# Mutating a nanobody against an HI0074 family protein

The target is a nucleotidyltransferase substrate binding protein of the HI0074 family, and the binder is a 120-residue nanobody. All structures and binding effects described here come from computation rather than experiment.

Target sequence: MRERVKRHLEDFKKALTNLEDGVRQSDNDLTIDGTIKRFELCYELSWKLIKEYLADMGIICNNPRDCFKSAFANGLLDNEETWLKMIEDRNYLVHTYTFEKSREIFERIRDFYADSLKYLFIHIQQKIVGD

Starting nanobody: QVQLQESGGGLVQAGGSLRLSCAASGSDVIILFADWDRQAPGKQRELVATIILDGNTAYADSVKGRFTISRDNAKNTVYLQMNSLKPEDTAVYYCNAEIRRDGGPVGEYWGQGTQVTVSS

Folding the sequences together gives this model.
Amino acid sequence: MRERVKRHLEDFKKALTNLEDGVRQSDNDLTIDGTIKRFELCYELSWKLIKEYLADMGIICNNPRDCFKSAFANGLLDNEETWLKMIEDRNYLVHTYTFEKSREIFERIRDFYADSLKYLFIHIQQKIVGD
Amino acid sequence: QVQLQESGGGLVQAGGSLRLSCAASGSDVIILFADWDRQAPGKQRELVATIILDGNTAYADSVKGRFTISRDNAKNTVYLQMNSLKPEDTAVYYCNAEIRRDGGPVGEYWGQGTQVTVSS
Repeated sequence: MRERVKRHLEDFKKALTNLEDGVRQSDNDLTIDGTIKRFELCYELSWKLIKEYLADMGIICNNPRDCFKSAFANGLLDNEETWLKMIEDRNYLVHTYTFEKSREIFERIRDFYADSLKYLFIHIQQKIVGD
Repeated sequence: QVQLQESGGGLVQAGGSLRLSCAASGSDVIILFADWDRQAPGKQRELVATIILDGNTAYADSVKGRFTISRDNAKNTVYLQMNSLKPEDTAVYYCNAEIRRDGGPVGEYWGQGTQVTVSS
């Protein structure tokens, strides 16, 4: 149903807006940690948005890796390697945390992942408004 | 307090152009996401165009190639340039934005709407 996809997209938009603000404002450990947390939410909402969008097309995916691969095959993602690296980094943040690794991940969020998340948003938004 | 003020609507002949403006008032505001929506009489409100902080945009198919969303961060203003206007573009146009005030949280704001009327 298009309404479910629209609802997920609005949730993703709000999380993505907060991530963009966080990336822009990060200048100390507290703001960087806050931005990393905002990225984790964007990550979660991104694959759930993809799942709902693909289901509306009759395509089923049940986990982040499956959903990102299917999304790339269907032209929703900018770069498959970046999204697969995102899985690695998100798993690290949840299961194994060190200060040094979190800062490496923050740099990838700032330099690559925020852009990939915006690409996903705009492309799904474009598909919905084109309908 | 942040308020959005739309302007630039009016009556125009088919084939003409208008530029809508949506200005954010308030001290030290940053527009992070902005949309233009429209609502024709008896119709559902529809998304027309989106712009995000880094300049990426999306457009409804019915306006692609004719409308351009843009922004001027120094003026805290979002624009909708509407060219080759058609009678079916007649609607009230609304701006919506996600805005951060300096020192405050991100919030969502709506304008009151500006009427665009395209005559043949």

Residues are numbered sequentially along each chain, not by an antibody scheme.

The nanobody sits across two helical stretches of the target. Its CDR1 and CDR3 loops mainly meet the stretch from target K13 to Q25, while CDR2 and nearby framework residues cover the one from K118 to G130. Each mutant is made from the best design so far and compared with it.

## 1. F33I

In CDR1, nanobody F33 rests against target K13, L16, T17 and F121, spanning both helices. Relative to the starting design, F33I is predicted to strongly disfavor complex formation. The mutant has no reliably modelled placement. Isoleucine is still hydrophobic, but probably cannot fill the space as a flat ring does.

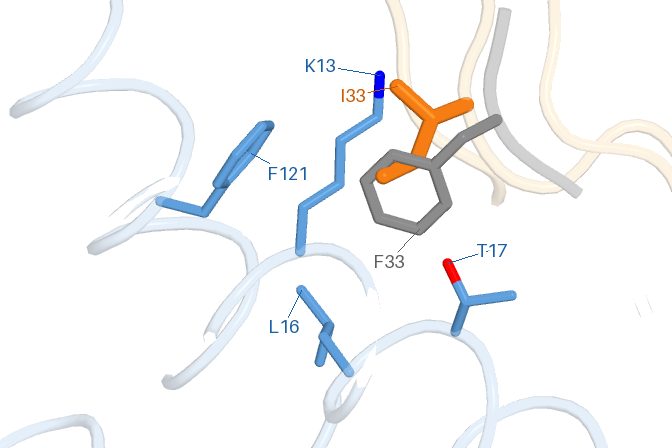
F33I beside target K13, L16, T17 and F121, with the old side chain gray, the new one orange and target residues blue. These views use one predicted model apiece and draw its polar contacts as dashes; a bond that most other predictions lack is treated as absent in the text.

## 2. L32D

Nanobody L32, also in CDR1, touches target T17. The computation suggests that L32D is highly unfavorable to binding. Its contacts are uncertain, but aspartate offers little nonpolar surface and may bring negative charge too near target D21.

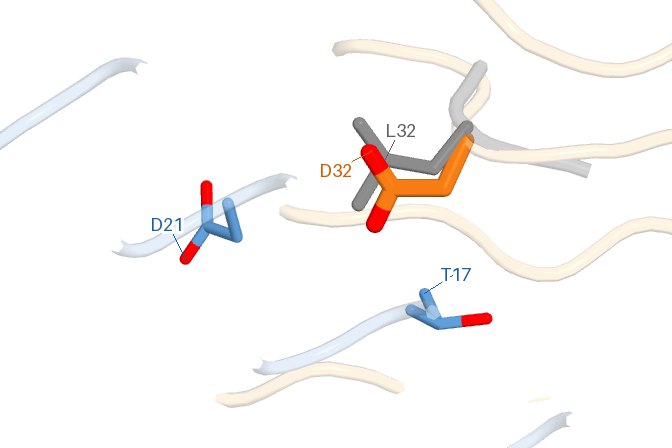
L32D, overlaid on the earlier pose, with target T17 and D21.

## 3. R100L

In CDR3, R100 lies against target D21 and Q25 and forms a salt bridge with D21. The R100L mutant is expected to be a much looser binder than the best design so far. No dependable pose emerges. Leucine cannot pair with a carboxylate, so the lost salt bridge is a likely cause.

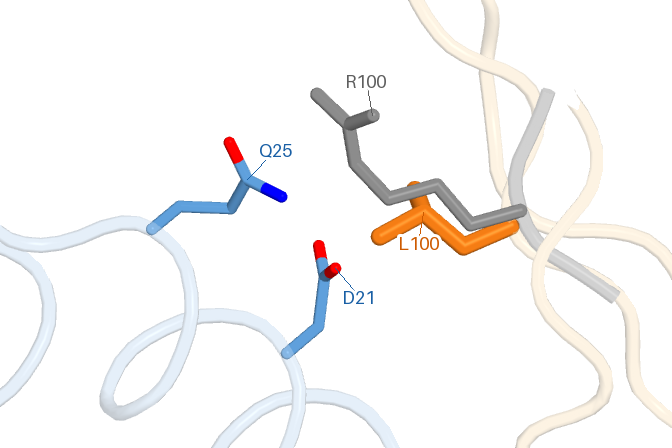
R100L, overlaid on the earlier pose, with target D21 and Q25.

## 4. F33V

This mutation returns to the nanobody ring that contacts target K13, L16, T17 and F121. Against the best design so far, F33V loses heavily on predicted affinity. Its position on the target is unresolved. Valine is smaller than isoleucine and presumably leaves even more space unfilled.

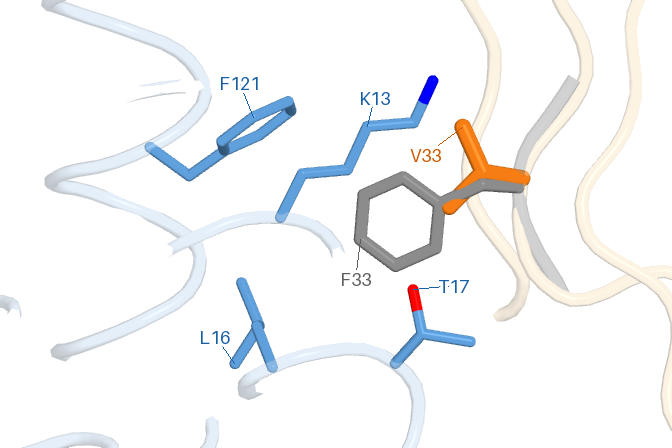
F33V, overlaid on the earlier pose, with target K13, L16, T17 and F121.

## 5. D54N

In CDR2, D54 makes a salt bridge with target K118 but also sits near the like-charged target D115. The computed verdict on D54N is that it destabilizes binding. The model cannot place this mutant with confidence. Asparagine keeps the shape without the charge, so the attraction to K118 appears to outweigh any repulsion from D115.

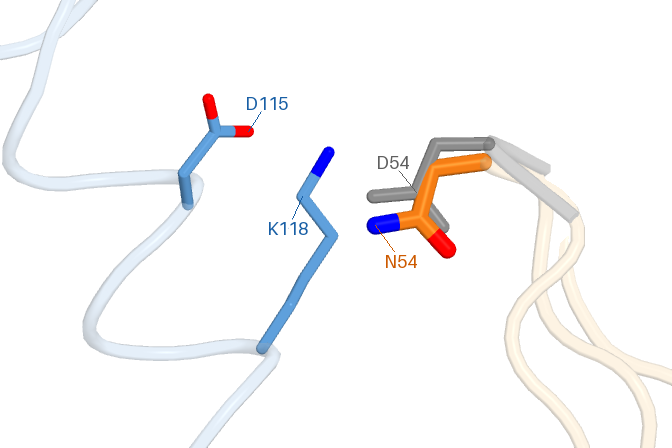
D54N with target D115 and K118.

## 6. E98K

Nanobody E98, in CDR3, only grazes target K13, K14 and T17. In the model, E98K disfavors complex formation. No new contacts can be trusted, but the charge reversal plausibly turns attraction to the target lysines into repulsion. Charges can interact without close packing.

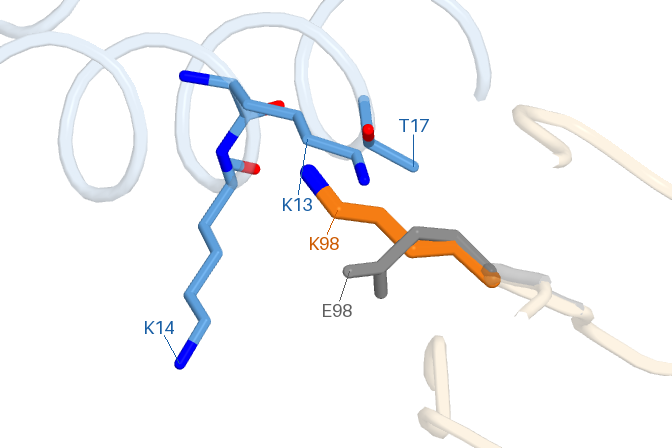
E98K, overlaid on the earlier pose, with target K13, K14 and T17.

## 7. A58Y

At the end of CDR2, A58 nestles against target I122, Q125 and Q126. A58Y is predicted to be very unfavorable to binding. The mutant finds no convincing pose, perhaps because a tyrosine ring cannot fit where the nanobody runs so close to the helix.

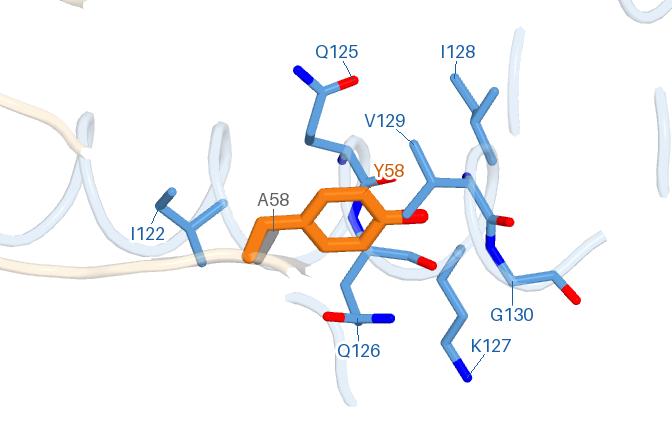
A58Y, overlaid on the earlier pose, with target I122 and Q125 through G130.

## 8. E108D

In CDR3, E108 makes only glancing contact with target K14. With E108D, the nanobody is modelled as a looser binder than the best design so far. Its placement is uncertain. The charge is unchanged, so the shorter side chain may reach K14 less well, though so faint a contact is a thin explanation.

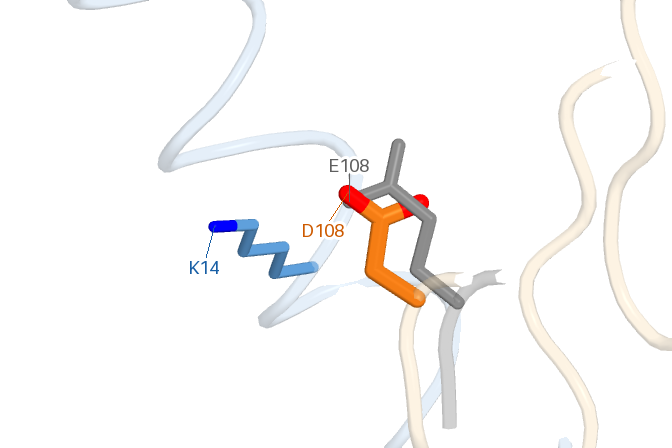
E108D with target K14.

## 9. D35W

Nanobody D35, at the end of CDR1, forms a salt bridge with target K13. The D35W mutant loses by a wide margin on computed affinity, and no firm pose is found. Tryptophan removes the charge and adds considerable bulk, and either could be responsible.

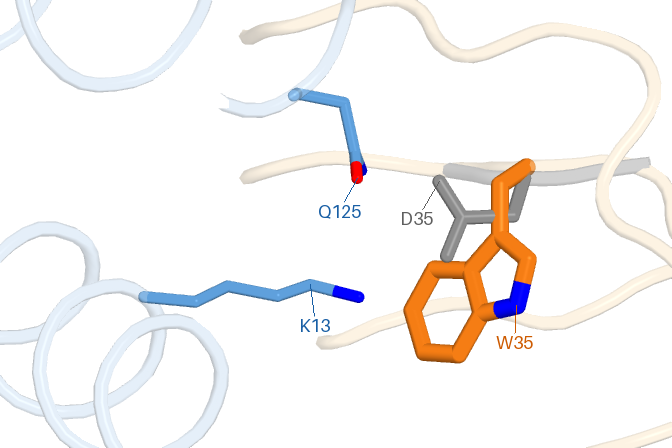
D35W, overlaid on the earlier pose, with target K13 and Q125.

## 10. I52A

In CDR2, I52 presses against target K118, F121 and I122. The prediction for I52A is a large destabilization of the complex. The mutant's contacts cannot be assigned, but trimming the side chain to a methyl group probably leaves this largely nonpolar patch poorly covered.

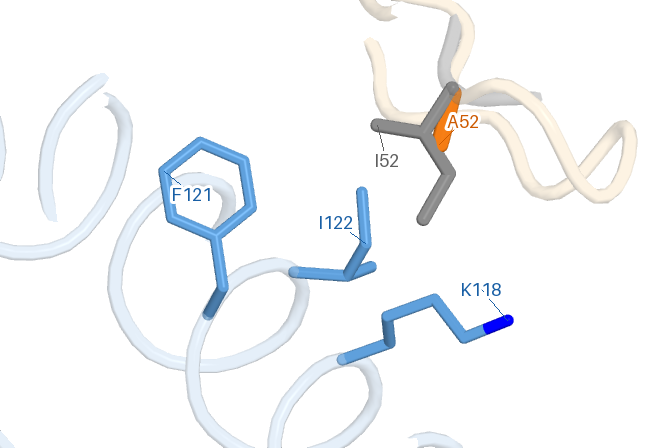
I52A, overlaid on the earlier pose, with target K118, F121 and I122.

## 11. A58L

Leucine now replaces the nanobody alanine facing target I122, Q125 and Q126. Relative to the best design so far, A58L is expected to strongly disfavor complex formation. It has no trustworthy pose. Leucine is smaller than tyrosine, yet apparently still too large here.

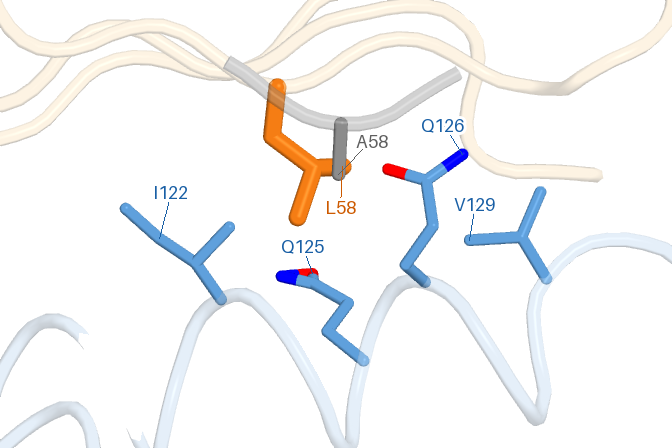
A58L with target I122, Q125, Q126 and V129.

## 12. A58G

Glycine removes the methyl group that nanobody A58 sets against target I122, Q125 and Q126. In the computation, A58G is highly unfavorable to binding, and its placement is again unclear. Glycine may give up packing and loosen the backbone. Together with tyrosine and leucine, it suggests a snug, alanine-sized space.

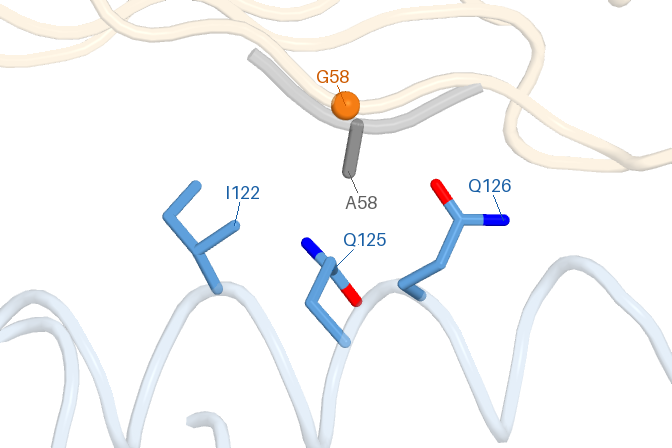
A58G, overlaid on the earlier pose, with target I122, Q125 and Q126.

## 13. T50Q

At the start of CDR2, T50 hydrogen-bonds to target Q125. T50Q yields a much looser predicted binder, with no well-defined pose. Glutamine can also form hydrogen bonds, but its extra length may misplace the polar group or crowd the interface.

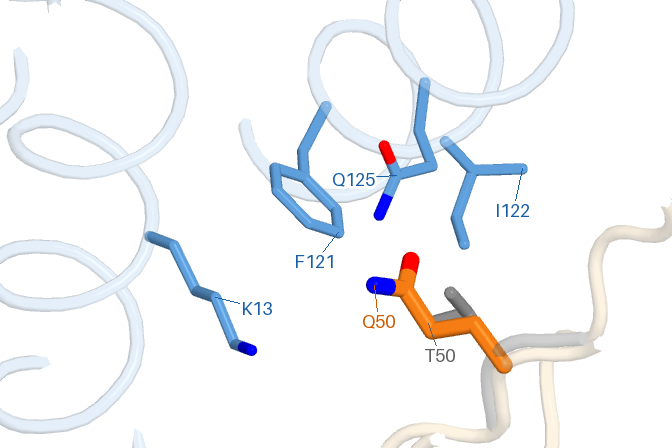
T50Q, overlaid on the earlier pose, with target K13, F121, I122 and Q125.

## 14. F33L

Leucine takes the place of the nanobody ring touching target K13, L16, T17 and F121. F33L falls far behind the best design so far on modelled affinity and cannot be positioned reliably. Leucine branches at the same carbon as phenylalanine, so the missing ring, more than the branching of isoleucine or valine, seems to be the problem.

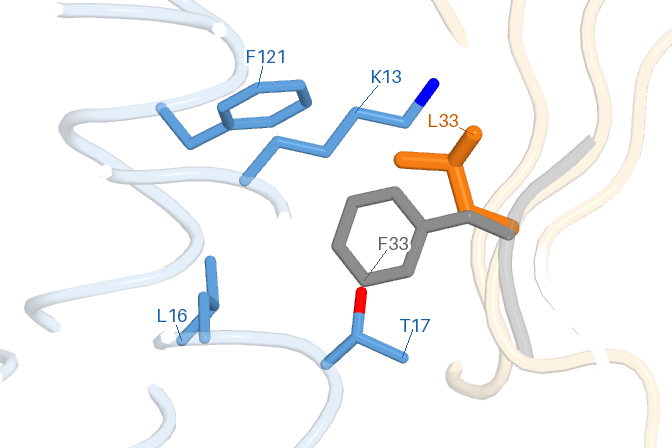
F33L, overlaid on the earlier pose, with target K13, L16, T17 and F121.

## 15. F33T

This mutation puts a small polar residue at nanobody position 33, where phenylalanine meets target K13, L16, T17 and F121. The computed verdict on F33T is strongly destabilizing for binding. Its pose is doubtful. Like the other replacements here, threonine probably lacks the ring's broad surface. The starting design remains the best design so far.

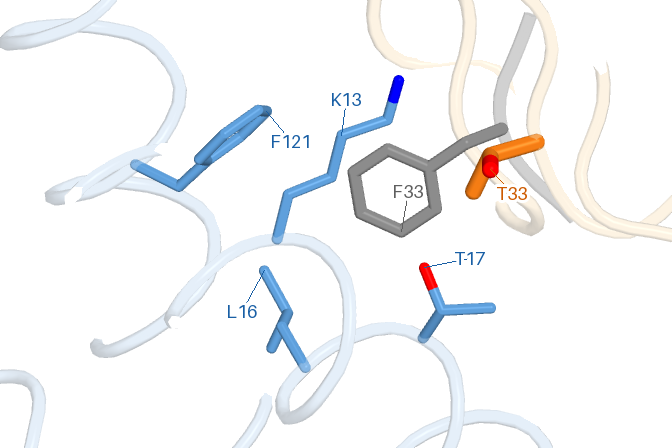
F33T with target K13, L16, T17 and F121.

## 16. N56S

In CDR2, N56 leans on target I122. Relative to the best design so far, N56S is predicted to favor complex formation, and it is carried forward.

S56 still touches I122, while contacts shift elsewhere. Nanobody F33 gains target K14 but loses L16 and F121, and nanobody L32 loses target T17. Nanobody I52 now reaches T17, and T50 gains a hydrogen bond to target K13. The smaller serine may let the nanobody settle differently, but these contacts do not clearly explain the gain.

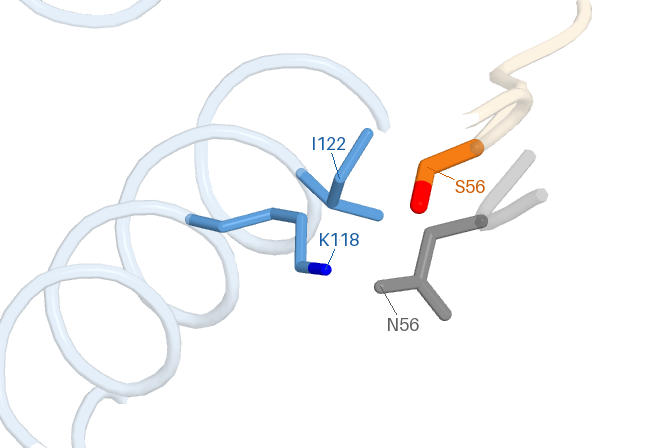
N56S with target K118 and I122.

## 17. L32Y

In the N56S design, nanobody L32 lies against target D21. Added to that design, L32Y is predicted to be highly favorable to binding, and it is kept.

Y32 spreads over target T17, E20, D21 and R24 and hydrogen-bonds to D21. Nanobody F33 regains target L16 and F121, and T50 now touches target I122. The contacts that appeared with N56S (F33 with K14, T50 with K13 and I52 with T17) disappear. Tyrosine probably suits this polar surface because its ring covers more of the helix and its hydroxyl can donate a hydrogen bond, without the negative charge of aspartate.

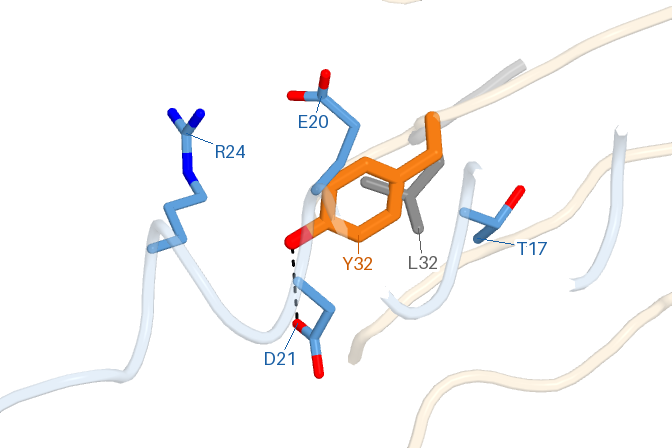
L32Y, with the previous binder overlaid on the new pose, beside target T17, E20, D21 and R24.

## The final design and what the target wants

The best design overall carries N56S and L32Y. It has a confidently modelled interface and is predicted to bind far better than the start.

Final nanobody: QVQLQESGGGLVQAGGSLRLSCAASGSDVIIYFADWDRQAPGKQRELVATIILDGSTAYADSVKGRFTISRDNAKNTVYLQMNSLKPEDTAVYYCNAEIRRDGGPVGEYWGQGTQVTVSS

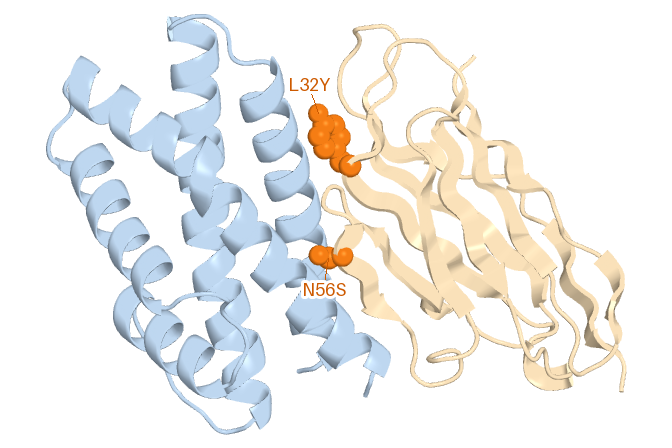
The final complex, with the target pale blue, the nanobody pale orange and the side chains that differ from the start as orange spheres.

The predictions favor aromatic side chains in CDR1: tyrosine at nanobody position 32, along target T17 to R24, and phenylalanine at 33, between the helices. Against the helix bearing target I122, they favor a close fit in CDR2, with a substantial hydrophobic residue at 52, a short hydrogen-bonding threonine at 50, serine over asparagine at 56, and alanine at 58.

They also favor complementary charges. Nanobody D35, E98 and E108 face target K13 and K14, with E108 forming a salt bridge to K14 in the final model despite the nearby target E10. Nanobody R100 pairs with target D21, and aspartate is preferred to asparagine at 54, near target K118.

The changes to avoid, by these predictions, are removing or reversing those charges, shortening E108 or I52, lengthening T50, placing an acid at 32, swapping the ring at 33 for a smaller side chain, and making position 58 either larger or smaller.